User: What is the target, and where does the antibody sit on it?

Reply: It is a bacterial endonuclease, possibly just one domain. The site spans a strand and neighbouring helices, mixing hydrophobic and charged side chains. All structures here are computed, and every change in binding is a prediction, not a measurement.

User: Here is the target: MVIVYVLQGTKRRYVGITNNLERRLREHASSSHSEKLIGPHHPLYTEKTESHAEARVREKFLKSGQGRDYLKQKFPDT

And the starting antibody Fv, numbered sequentially along each chain: VH: EVQLVESGGGLVQPGKSLKLSCEASGFFFSLSEMHWVRQAPGRGLESVAYISGSGGITKYADAVKGRFTVSRDNAKNLLFLQMNILKSEDTAMYYCARFGPFRAYWGQGTMVTVSS VL: DIQMTQSPSSLPASLGDRVTINCQASQDIKKGLNWYQQKPGKAPKLLIYYANNLADGVPSRFSGSGSGRDSSFTISSLESEDIGSYYCQQGYYNPYTFGPGTKLEIK

A model of the two together, with the target as the first chain:
């Protein structure tokens, strides 16, 4: 099981995939690199997938122009 | 696996109230916006209500504004639809739904019949 | 609420036909248009999301196109299992709204 997730930060949104969401969120919270690029942040969106290949396809969509439009529509000010 | 299970439907008289529930599992419910959609027998699909993941934003179809209230309990993974001042036009199968960009998930529905 | 229209309302067709269903929104919804199939007694099934993307497990004979206010849905070669009702749905503005449906009949 692989999870596609979106973080809303004060500086930008971040899209990623992971097989352990709790661990990955802790890594983002404690990372000076994540703080510089994203700022203080929180999860907006997650979706479980059955394979890494499926997760990567969804990650690519969410990173695309269409995906950014979808996320802006769904989460306009969060 | 994602599951949505509606309950609370039944036969009610016009002017009465009914509360529907939807139990969600298999996804991060508190991060997911949710919808109620209905379908009258032999008719098309009609969106009824929308609620954001936190519950802070709700939207309603014009036909139900002021009569229906959508709510959620994120600790219990429950979605609700409070239906007041029911009319015969509210007779329908009621679905809870999660609309994502890649998949849509529907429950099996719960039937509400408003008849005198 | 965004008004959605759909044509035709009923579509008789023969196996192997190419069929097209049209959908219009009352205002610009960009590519925020989805297509659903509903079989009698079943919940709707997502076929096409974001105007032209196939949902998981959907046969390639189904396709969608369009943007702005106008969208279309096509079955390239009709099969007997495609009987049912088809709905467009705008997923751009909340609350989402559905078209009135197209009943696809074989023969």
């Amino acid at each position: 099981m692989v999870i596609v997730y979106v973080l809303q930060g004060t500086k930008r949104r971040y899209v990623g995939i992971t097989n352990n969401l709790e661990r990955r969120l802790r890594e983002h919270a404690s990372s000076s690199h994540s703080e510089k690029l994203i700022g203080p942040h929180h999860p907006l969106y997650t979706e479980k997938t059955e394979s890494h290949a499926e997760a990567r396809v969804r990650e690519k969509f969410l990173k695309s122009g269409q995906g950014r439009d979808y996320l802006k529509q769904k989460f306009p000010d969060t | 696996e994602v599951q949505l299970v509606e309950s609370g439907g039944g036969l009610v008289q016009p002017g009465k109230s009914l509360k529907l529930s939807c139990e969600a599992s298999g996804f991060f419910f508190s991060l997911s916006e949710m919808h109620w959609v209905r379908q009258a027998p032999g008719r098309g699909l009609e969106s009824v209500a929308y609620i954001s993941g936190s519950g802070g934003i709700t939207k309603y179809a014009d036909a139900v504004k002021g009569r229906f209230t959508v709510s959620r309990d994120n600790a219990k993974n429950l979605l609700f639809l409070q239906m007041n001042i029911l009319k015969s036009e509210d007779t329908a199968m009621y679905y809870c739904a999660r609309f994502g960009p890649f998949r849509a998930y529907w429950g099996q529905g719960t039937m509400v019949t408003v008849s005198s | 609420d965004i008004q959605m229209t759909q044509s035709p309302s009923s579509l008789p067709a023969s196996l192997g036909d190419r069929v097209t269903i049209n959908c219009q929104a009352s205002q610009d919804i960009k590519k925020g248009l989805n297509w659903y199939q509903q079989k009698p007694g079943k919940a709707p099934k997502l076929l096409i999301y974001y105007a032209n993307n196939l949902a998981d497990g959907v046969p390639s004979r189904f396709s969608g196109s369009g943007s702005g206010r106008d969208s279309s849905f096509t079955i390239s070669s009709l099969e007997s299992e495609d009987i049912g009702s088809y709905y467009c749905q705008q997923g751009y503005y909340n609350p989402y709204t559905f078209g009135p449906g197209t009943k696809l009949e074989i023969k």

What does heavy-chain Phe102→Tyr do?

Reply: It is predicted to impair binding. In CDR-H3, the phenylalanine rests against target Arg58, Phe61 and Leu62. Tyrosine yields no reliable pose, perhaps because its hydroxyl suits this largely nonpolar patch poorly.

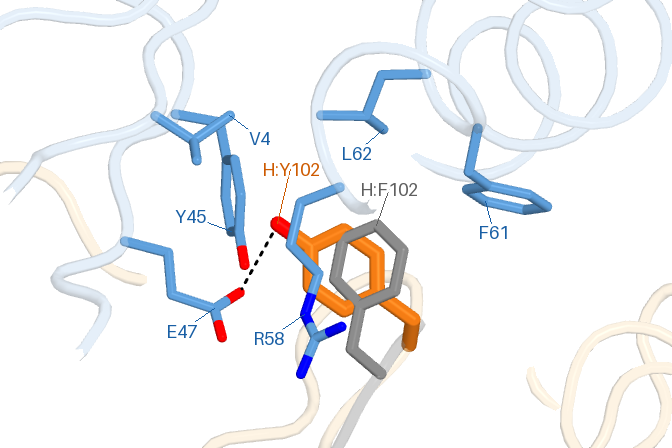
Heavy-chain Phe102→Tyr near Arg58, Phe61 and Leu62, with the old side chain gray, the new orange and target residues blue. The close-ups each come from a single predicted structure, whose polar contacts are dashed; the text goes by what most predictions agree on, which may be fewer bonds.

User: And light-chain Tyr50→His?

Reply: This variant is a poorer predicted binder. The CDR-L2 tyrosine lies against target Phe61 and Gln66. Histidine cannot be placed with confidence; its smaller, more polar ring may cover that surface less well.

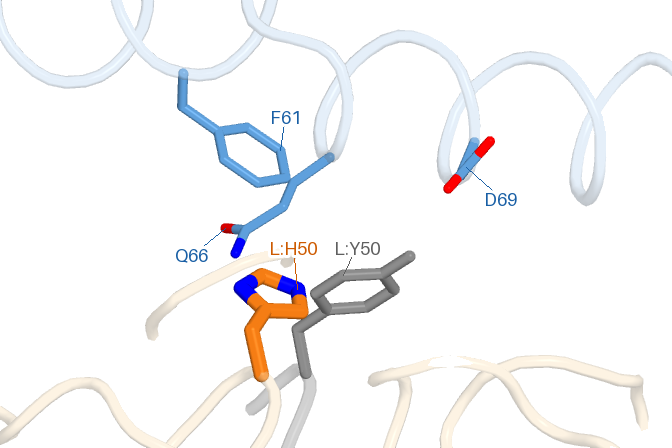
Light-chain Tyr50→His with target Phe61, Gln66 and Asp69.

User: What about heavy-chain Phe28→Tyr?

Reply: Predicted binding is about unchanged, so the baseline stays. The CDR-H1 ring keeps target Leu21 and Thr46 but leaves Ile3. Elsewhere, light-chain Tyr50 gains target Tyr70, while light-chain Tyr92 loses its backbone hydrogen bond to target Gln73.

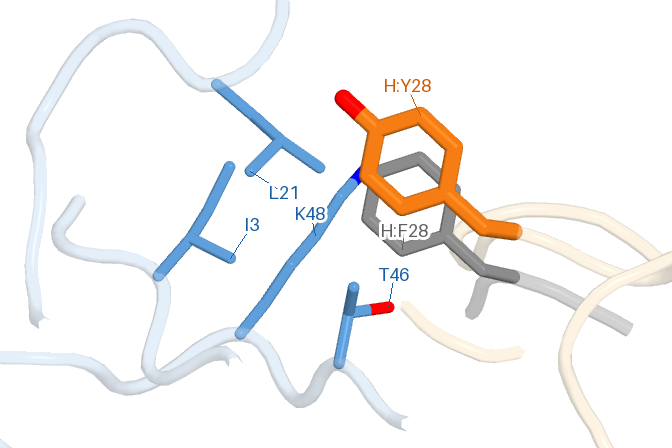
Heavy-chain Phe28→Tyr with target Ile3, Leu21 and Thr46.

User: How does heavy-chain Phe102→Met fare?

Reply: The calculation disfavors it, and no dependable pose emerges. Methionine is hydrophobic but flexible, which suggests that target Arg58, Phe61 and Leu62 prefer a flat, nonpolar ring.

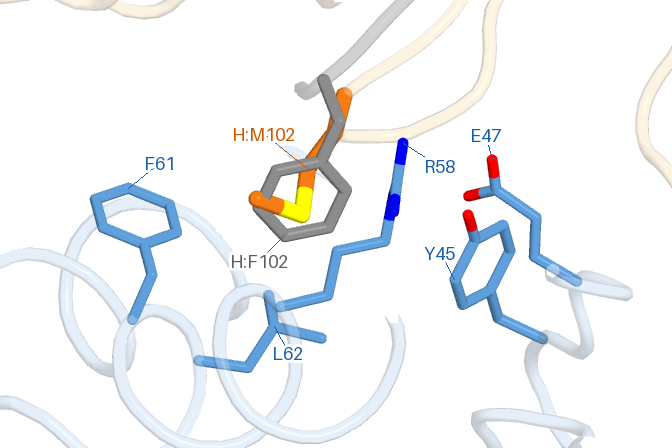
Heavy-chain Phe102→Met with target Arg58, Phe61 and Leu62.

User: And light-chain Tyr50→Asp/Gly91→Tyr?

Reply: The pair is computed to be unfavorable. It replaces the ring against target Phe61 and Gln66 with a charge, and adds bulk where the CDR-L3 backbone hydrogen-bonds to target Gln73. The pose is uncertain, and either substitution could be responsible.

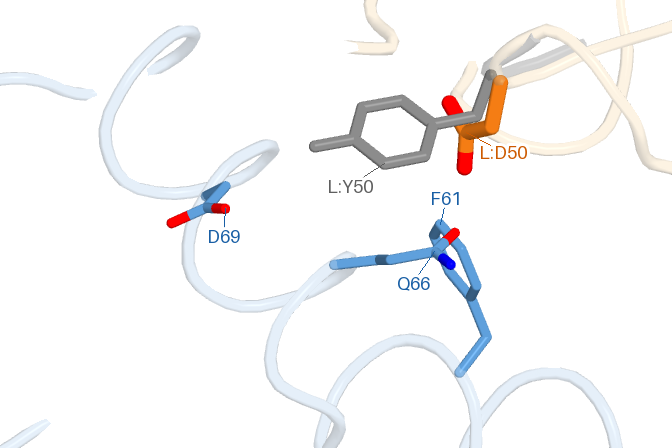
Light-chain Tyr50→Asp, laid onto the earlier design's pose, with target Phe61, Gln66 and Asp69.

User: What happens with heavy-chain Phe28→Asp?

Reply: Binding is predicted to weaken, with no trustworthy pose. The phenylalanine covers target Ile3, Leu21 and Thr46, where a carboxylate would probably give up water for little return.

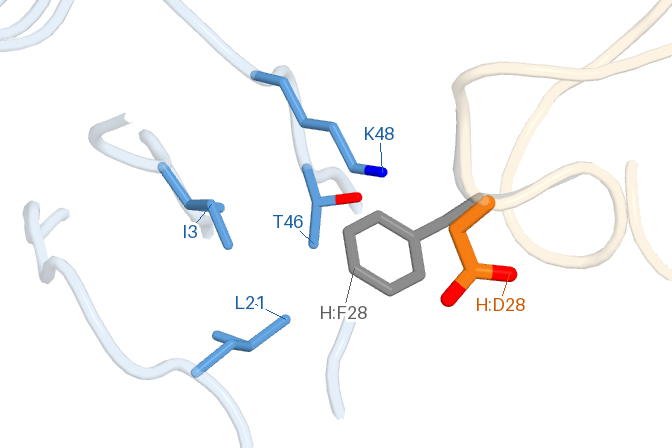
Heavy-chain Phe28→Asp, laid onto the earlier design's pose, with target Ile3, Leu21 and Thr46.

User: And heavy-chain Pro101→Asn?

Reply: It gives a poorer predicted binder. This CDR-H3 proline nestles against target Tyr45 and Tyr70. Asparagine leaves the pose unresolved, and a polar amide plausibly makes a poor partner for those rings.

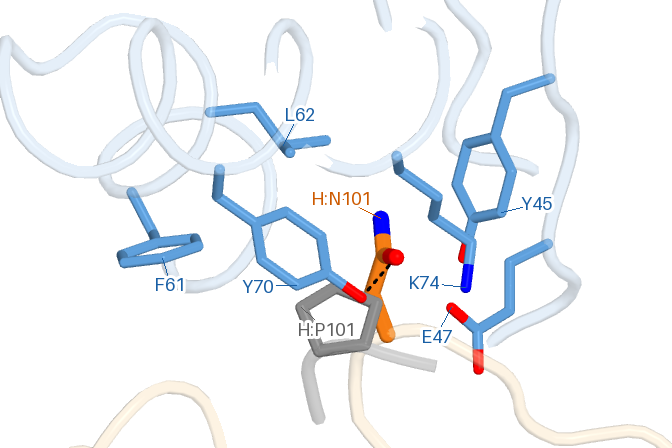
Heavy-chain Pro101→Asn with target Tyr45 and Tyr70.

User: What about heavy-chain Phe28→Asn?

Reply: The calculation is essentially indifferent. Asparagine makes no lasting target contact, and the hydrogen bonds from heavy-chain Arg98 to target Thr46 and light-chain Tyr92 to target Gln73 disappear, though light-chain Tyr50 gains target Tyr70. The ring seems dispensable, so aspartate's problem is probably its charge.

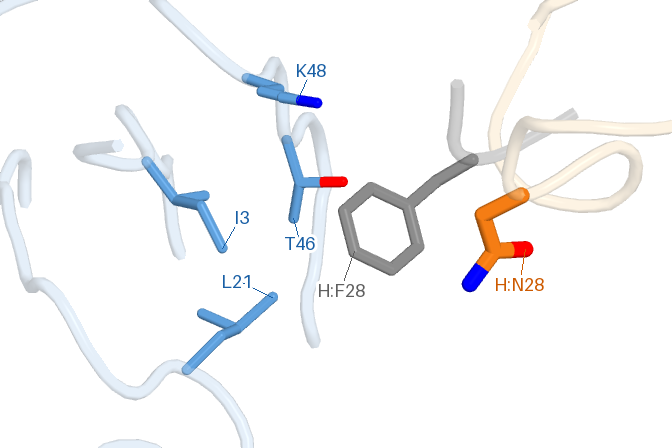
Heavy-chain Phe28→Asn with target Ile3, Leu21 and Thr46.

User: And light-chain Gly91→Arg?

Reply: It is disfavored by the calculation, and its placement is unreliable. The glycine backbone hydrogen-bonds to target Gln73; arginine may crowd that approach and bring positive charge near target Lys74.

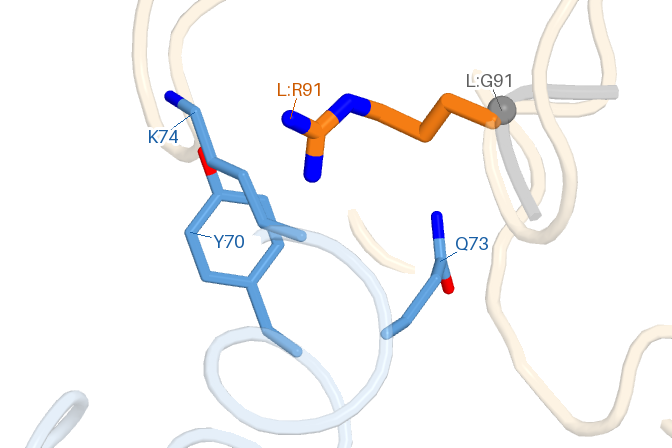
Light-chain Gly91→Arg, laid onto the earlier design's pose, with target Tyr70, Gln73 and Lys74.

User: What does light-chain Tyr49→Phe do?

Reply: It is predicted to improve binding and becomes the baseline. This framework tyrosine has no persistent target contact, whereas phenylalanine meets target Phe61, perhaps settling more easily without the hydroxyl. Light-chain Tyr50 moves from Phe61 to target Asp69 and Tyr70, and light-chain Tyr92 loses its hydrogen bond to target Gln73.

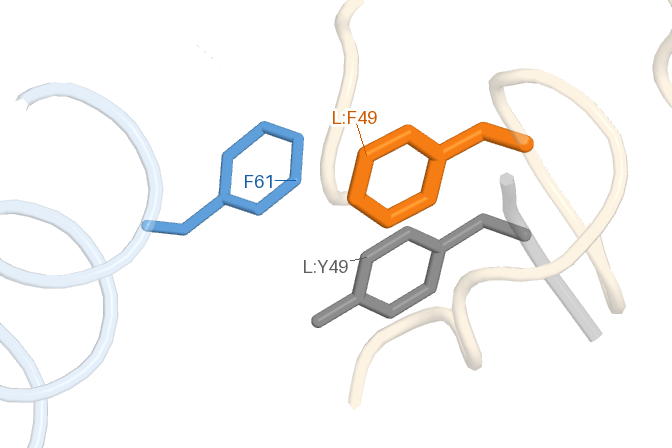
Light-chain Tyr49→Phe with target Phe61.

User: And heavy-chain Pro101→Gly/Phe102→Leu?

Reply: This variant is a far poorer predicted binder, lacking a credible pose. It removes both the proline against target Tyr45 and Tyr70 and the ring against target Arg58, Phe61 and Leu62. Lost packing and a looser loop may both matter, but the substitutions' shares cannot be separated.

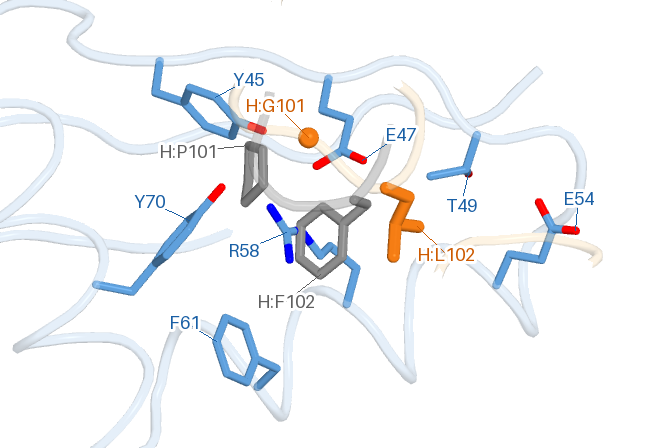
Heavy-chain Pro101→Gly/Phe102→Leu with target Tyr45, Arg58, Phe61 and Tyr70.

User: How about light-chain Asp56→Lys?

Reply: It is computed to be unfavorable. The CDR-L2 aspartate pairs with target Arg58 but sits near the like-charged Glu54. Lysine instead forms salt bridges with target Glu50 and Glu54. However, heavy-chain Arg98 and Tyr105 lose their salt bridge and hydrogen bond to target Glu47, which may outweigh the gain.

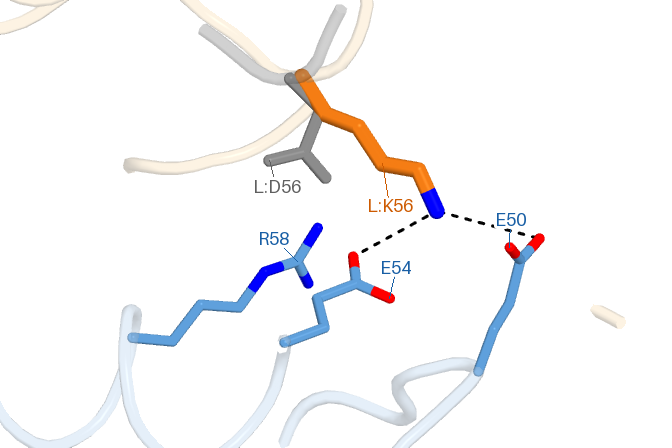
Light-chain Asp56→Lys with target Glu50, Glu54 and Arg58.

User: And light-chain Tyr92→Phe?

Reply: The substitution is predicted to impair binding. The CDR-L3 ring shifts from target Gln73 to Tyr70. Light-chain Gly91 loses its hydrogen bond to Gln73, and heavy-chain Arg98 and Tyr105 release target Glu47. The hydroxyl may help maintain the binder's alignment.

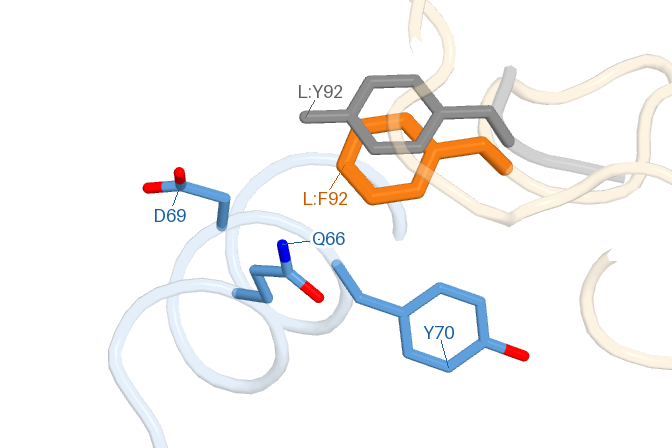
Light-chain Tyr92→Phe, with the old binder laid onto the new pose, near target Gln66, Asp69 and Tyr70.

User: What about heavy-chain Pro101→Leu?

Reply: The calculation strongly favors it, making this the baseline. Leucine keeps proline's partners, target Tyr45 and Tyr70, and also reaches Leu62, Leu71 and Lys74, apparently filling a hydrophobic pocket. Its backbone, which unlike proline's has an amide hydrogen, hydrogen-bonds to both tyrosines. Light-chain Phe49 also gains target Tyr70, although heavy-chain Arg98 loses its salt bridge to target Glu47.

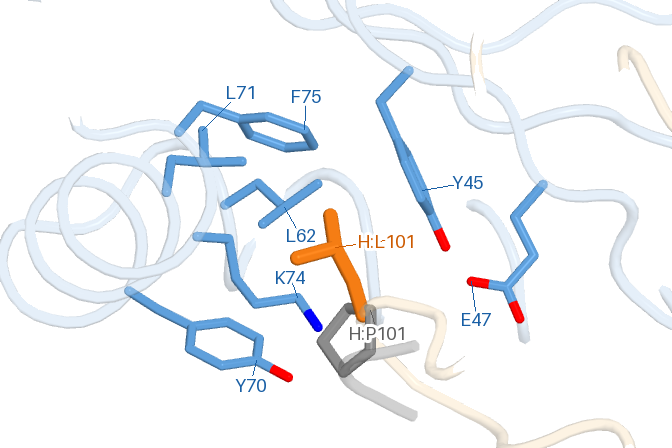
Heavy-chain Pro101→Leu with target Tyr45, Leu62, Tyr70, Leu71 and Lys74.

User: What does light-chain Gly91→Arg do on this baseline?

Reply: It again gives a poorer predicted binder. The backbone hydrogen bond to target Gln73 disappears, and arginine sits close to target Lys74, suggesting repulsion. New heavy-chain backbone bonds to target Glu47 apparently do not compensate.

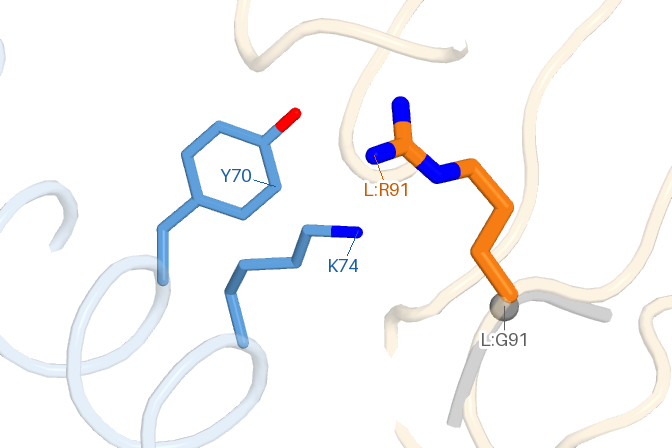
Light-chain Gly91→Arg with target Tyr70 and Lys74.

User: And heavy-chain Leu101→Gly?

Reply: It is computed to be highly unfavorable. Glycine retains the backbone bond to target Tyr70 but loses the one to Tyr45, along with all of leucine's packing. Light-chain Tyr96 also loses its hydrogen bond to target Lys74. Filling the pocket appears central.

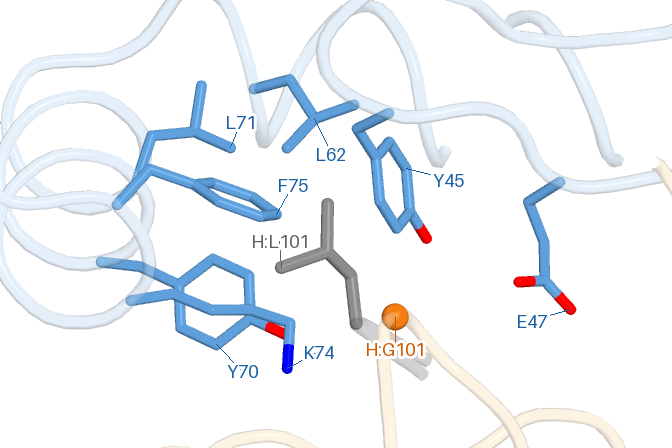
Heavy-chain Leu101→Gly with target Tyr45, Leu62, Tyr70, Leu71 and Lys74.

User: How does heavy-chain Phe28→Trp/light-chain Asp56→Pro fare?

Reply: The pair is predicted to improve binding and is carried forward. Tryptophan keeps target Leu21 and Thr46 and extends to Leu25 and Pro43, while heavy-chain Leu31 gains target Leu44 and Tyr45. Proline rests against target Glu54 and Arg58, giving up the salt bridge but removing the like-charge pairing. Either substitution, or both, could explain the gain.

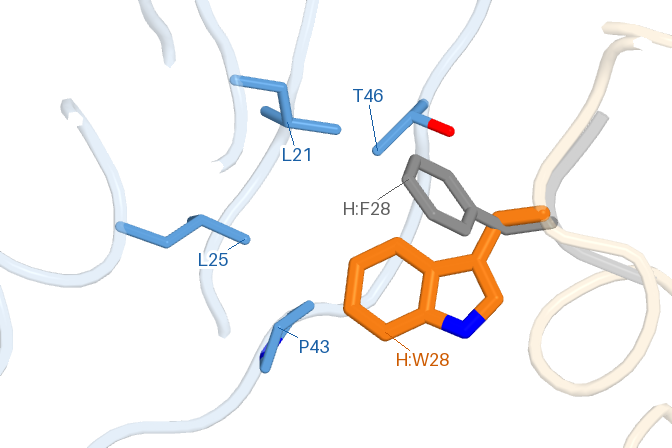
Heavy-chain Phe28→Trp with target Leu21, Leu25, Pro43 and Thr46.

User: And heavy-chain Leu101→Ile?

Reply: The calculation disfavors it. Isoleucine keeps most of the pocket contacts but loses target Leu71 and the backbone bond to Tyr70. Heavy-chain Arg103 also loses its salt bridge to target Glu50. Branching nearer the backbone probably limits how deeply the side chain reaches.

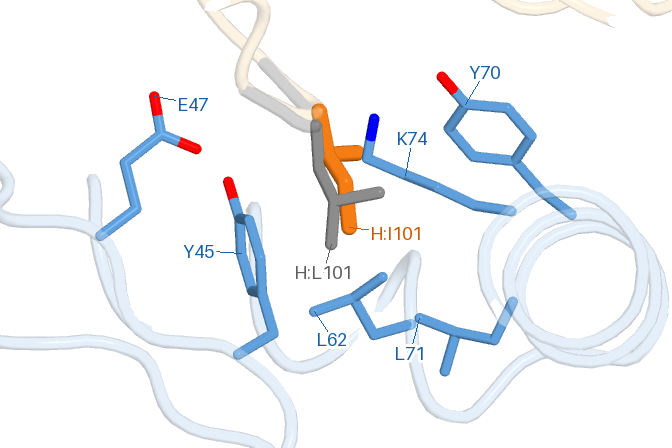
Heavy-chain Leu101→Ile with target Tyr45, Leu62, Tyr70 and Leu71.

User: Which design is best overall?

Reply: The one with heavy-chain Phe28→Trp/Pro101→Leu and light-chain Tyr49→Phe/Asp56→Pro. It is a far better predicted binder than the start, with a confidently modelled interface.

Its sequence is: VH: EVQLVESGGGLVQPGKSLKLSCEASGFWFSLSEMHWVRQAPGRGLESVAYISGSGGITKYADAVKGRFTVSRDNAKNLLFLQMNILKSEDTAMYYCARFGLFRAYWGQGTMVTVSS VL: DIQMTQSPSSLPASLGDRVTINCQASQDIKKGLNWYQQKPGKAPKLLIFYANNLAPGVPSRFSGSGSGRDSSFTISSLESEDIGSYYCQQGYYNPYTFGPGTKLEIK

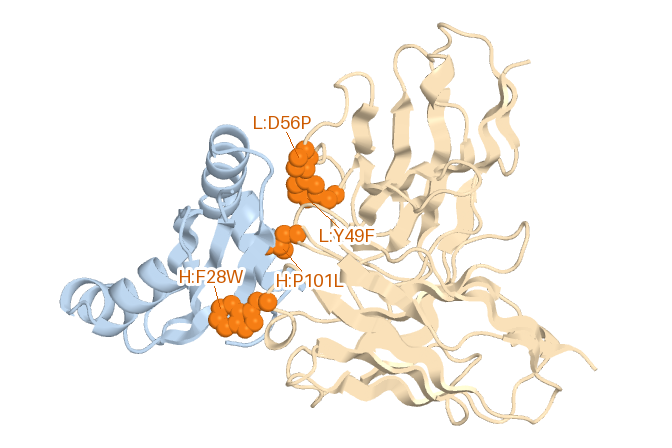
The final complex, with the target pale blue, the binder pale orange and side chains that differ from the start as orange spheres.

User: So what does this target want from a binder?

Reply: The predictions favor a hydrophobic CDR-H3 core: heavy-chain Leu101 in the pocket formed by target Tyr45, Leu62, Tyr70, Leu71 and Lys74, and heavy-chain Phe102 against target Arg58, Phe61 and Leu62. Alongside, they favor aromatic light-chain Phe49 and Tyr50, with light-chain Gly91 and Tyr92 preserved beside target Gln73. Heavy-chain position 28 tolerates varied neutral residues; tryptophan there and proline at light-chain 56 are supported only as a pair.

The predictions argue against glycine, asparagine or isoleucine at heavy-chain 101, tyrosine or methionine at heavy-chain 102, and histidine at light-chain 50. They also disfavor aspartate at heavy-chain 28, arginine at light-chain 91 and lysine at light-chain 56, even though that lysine makes new salt bridges.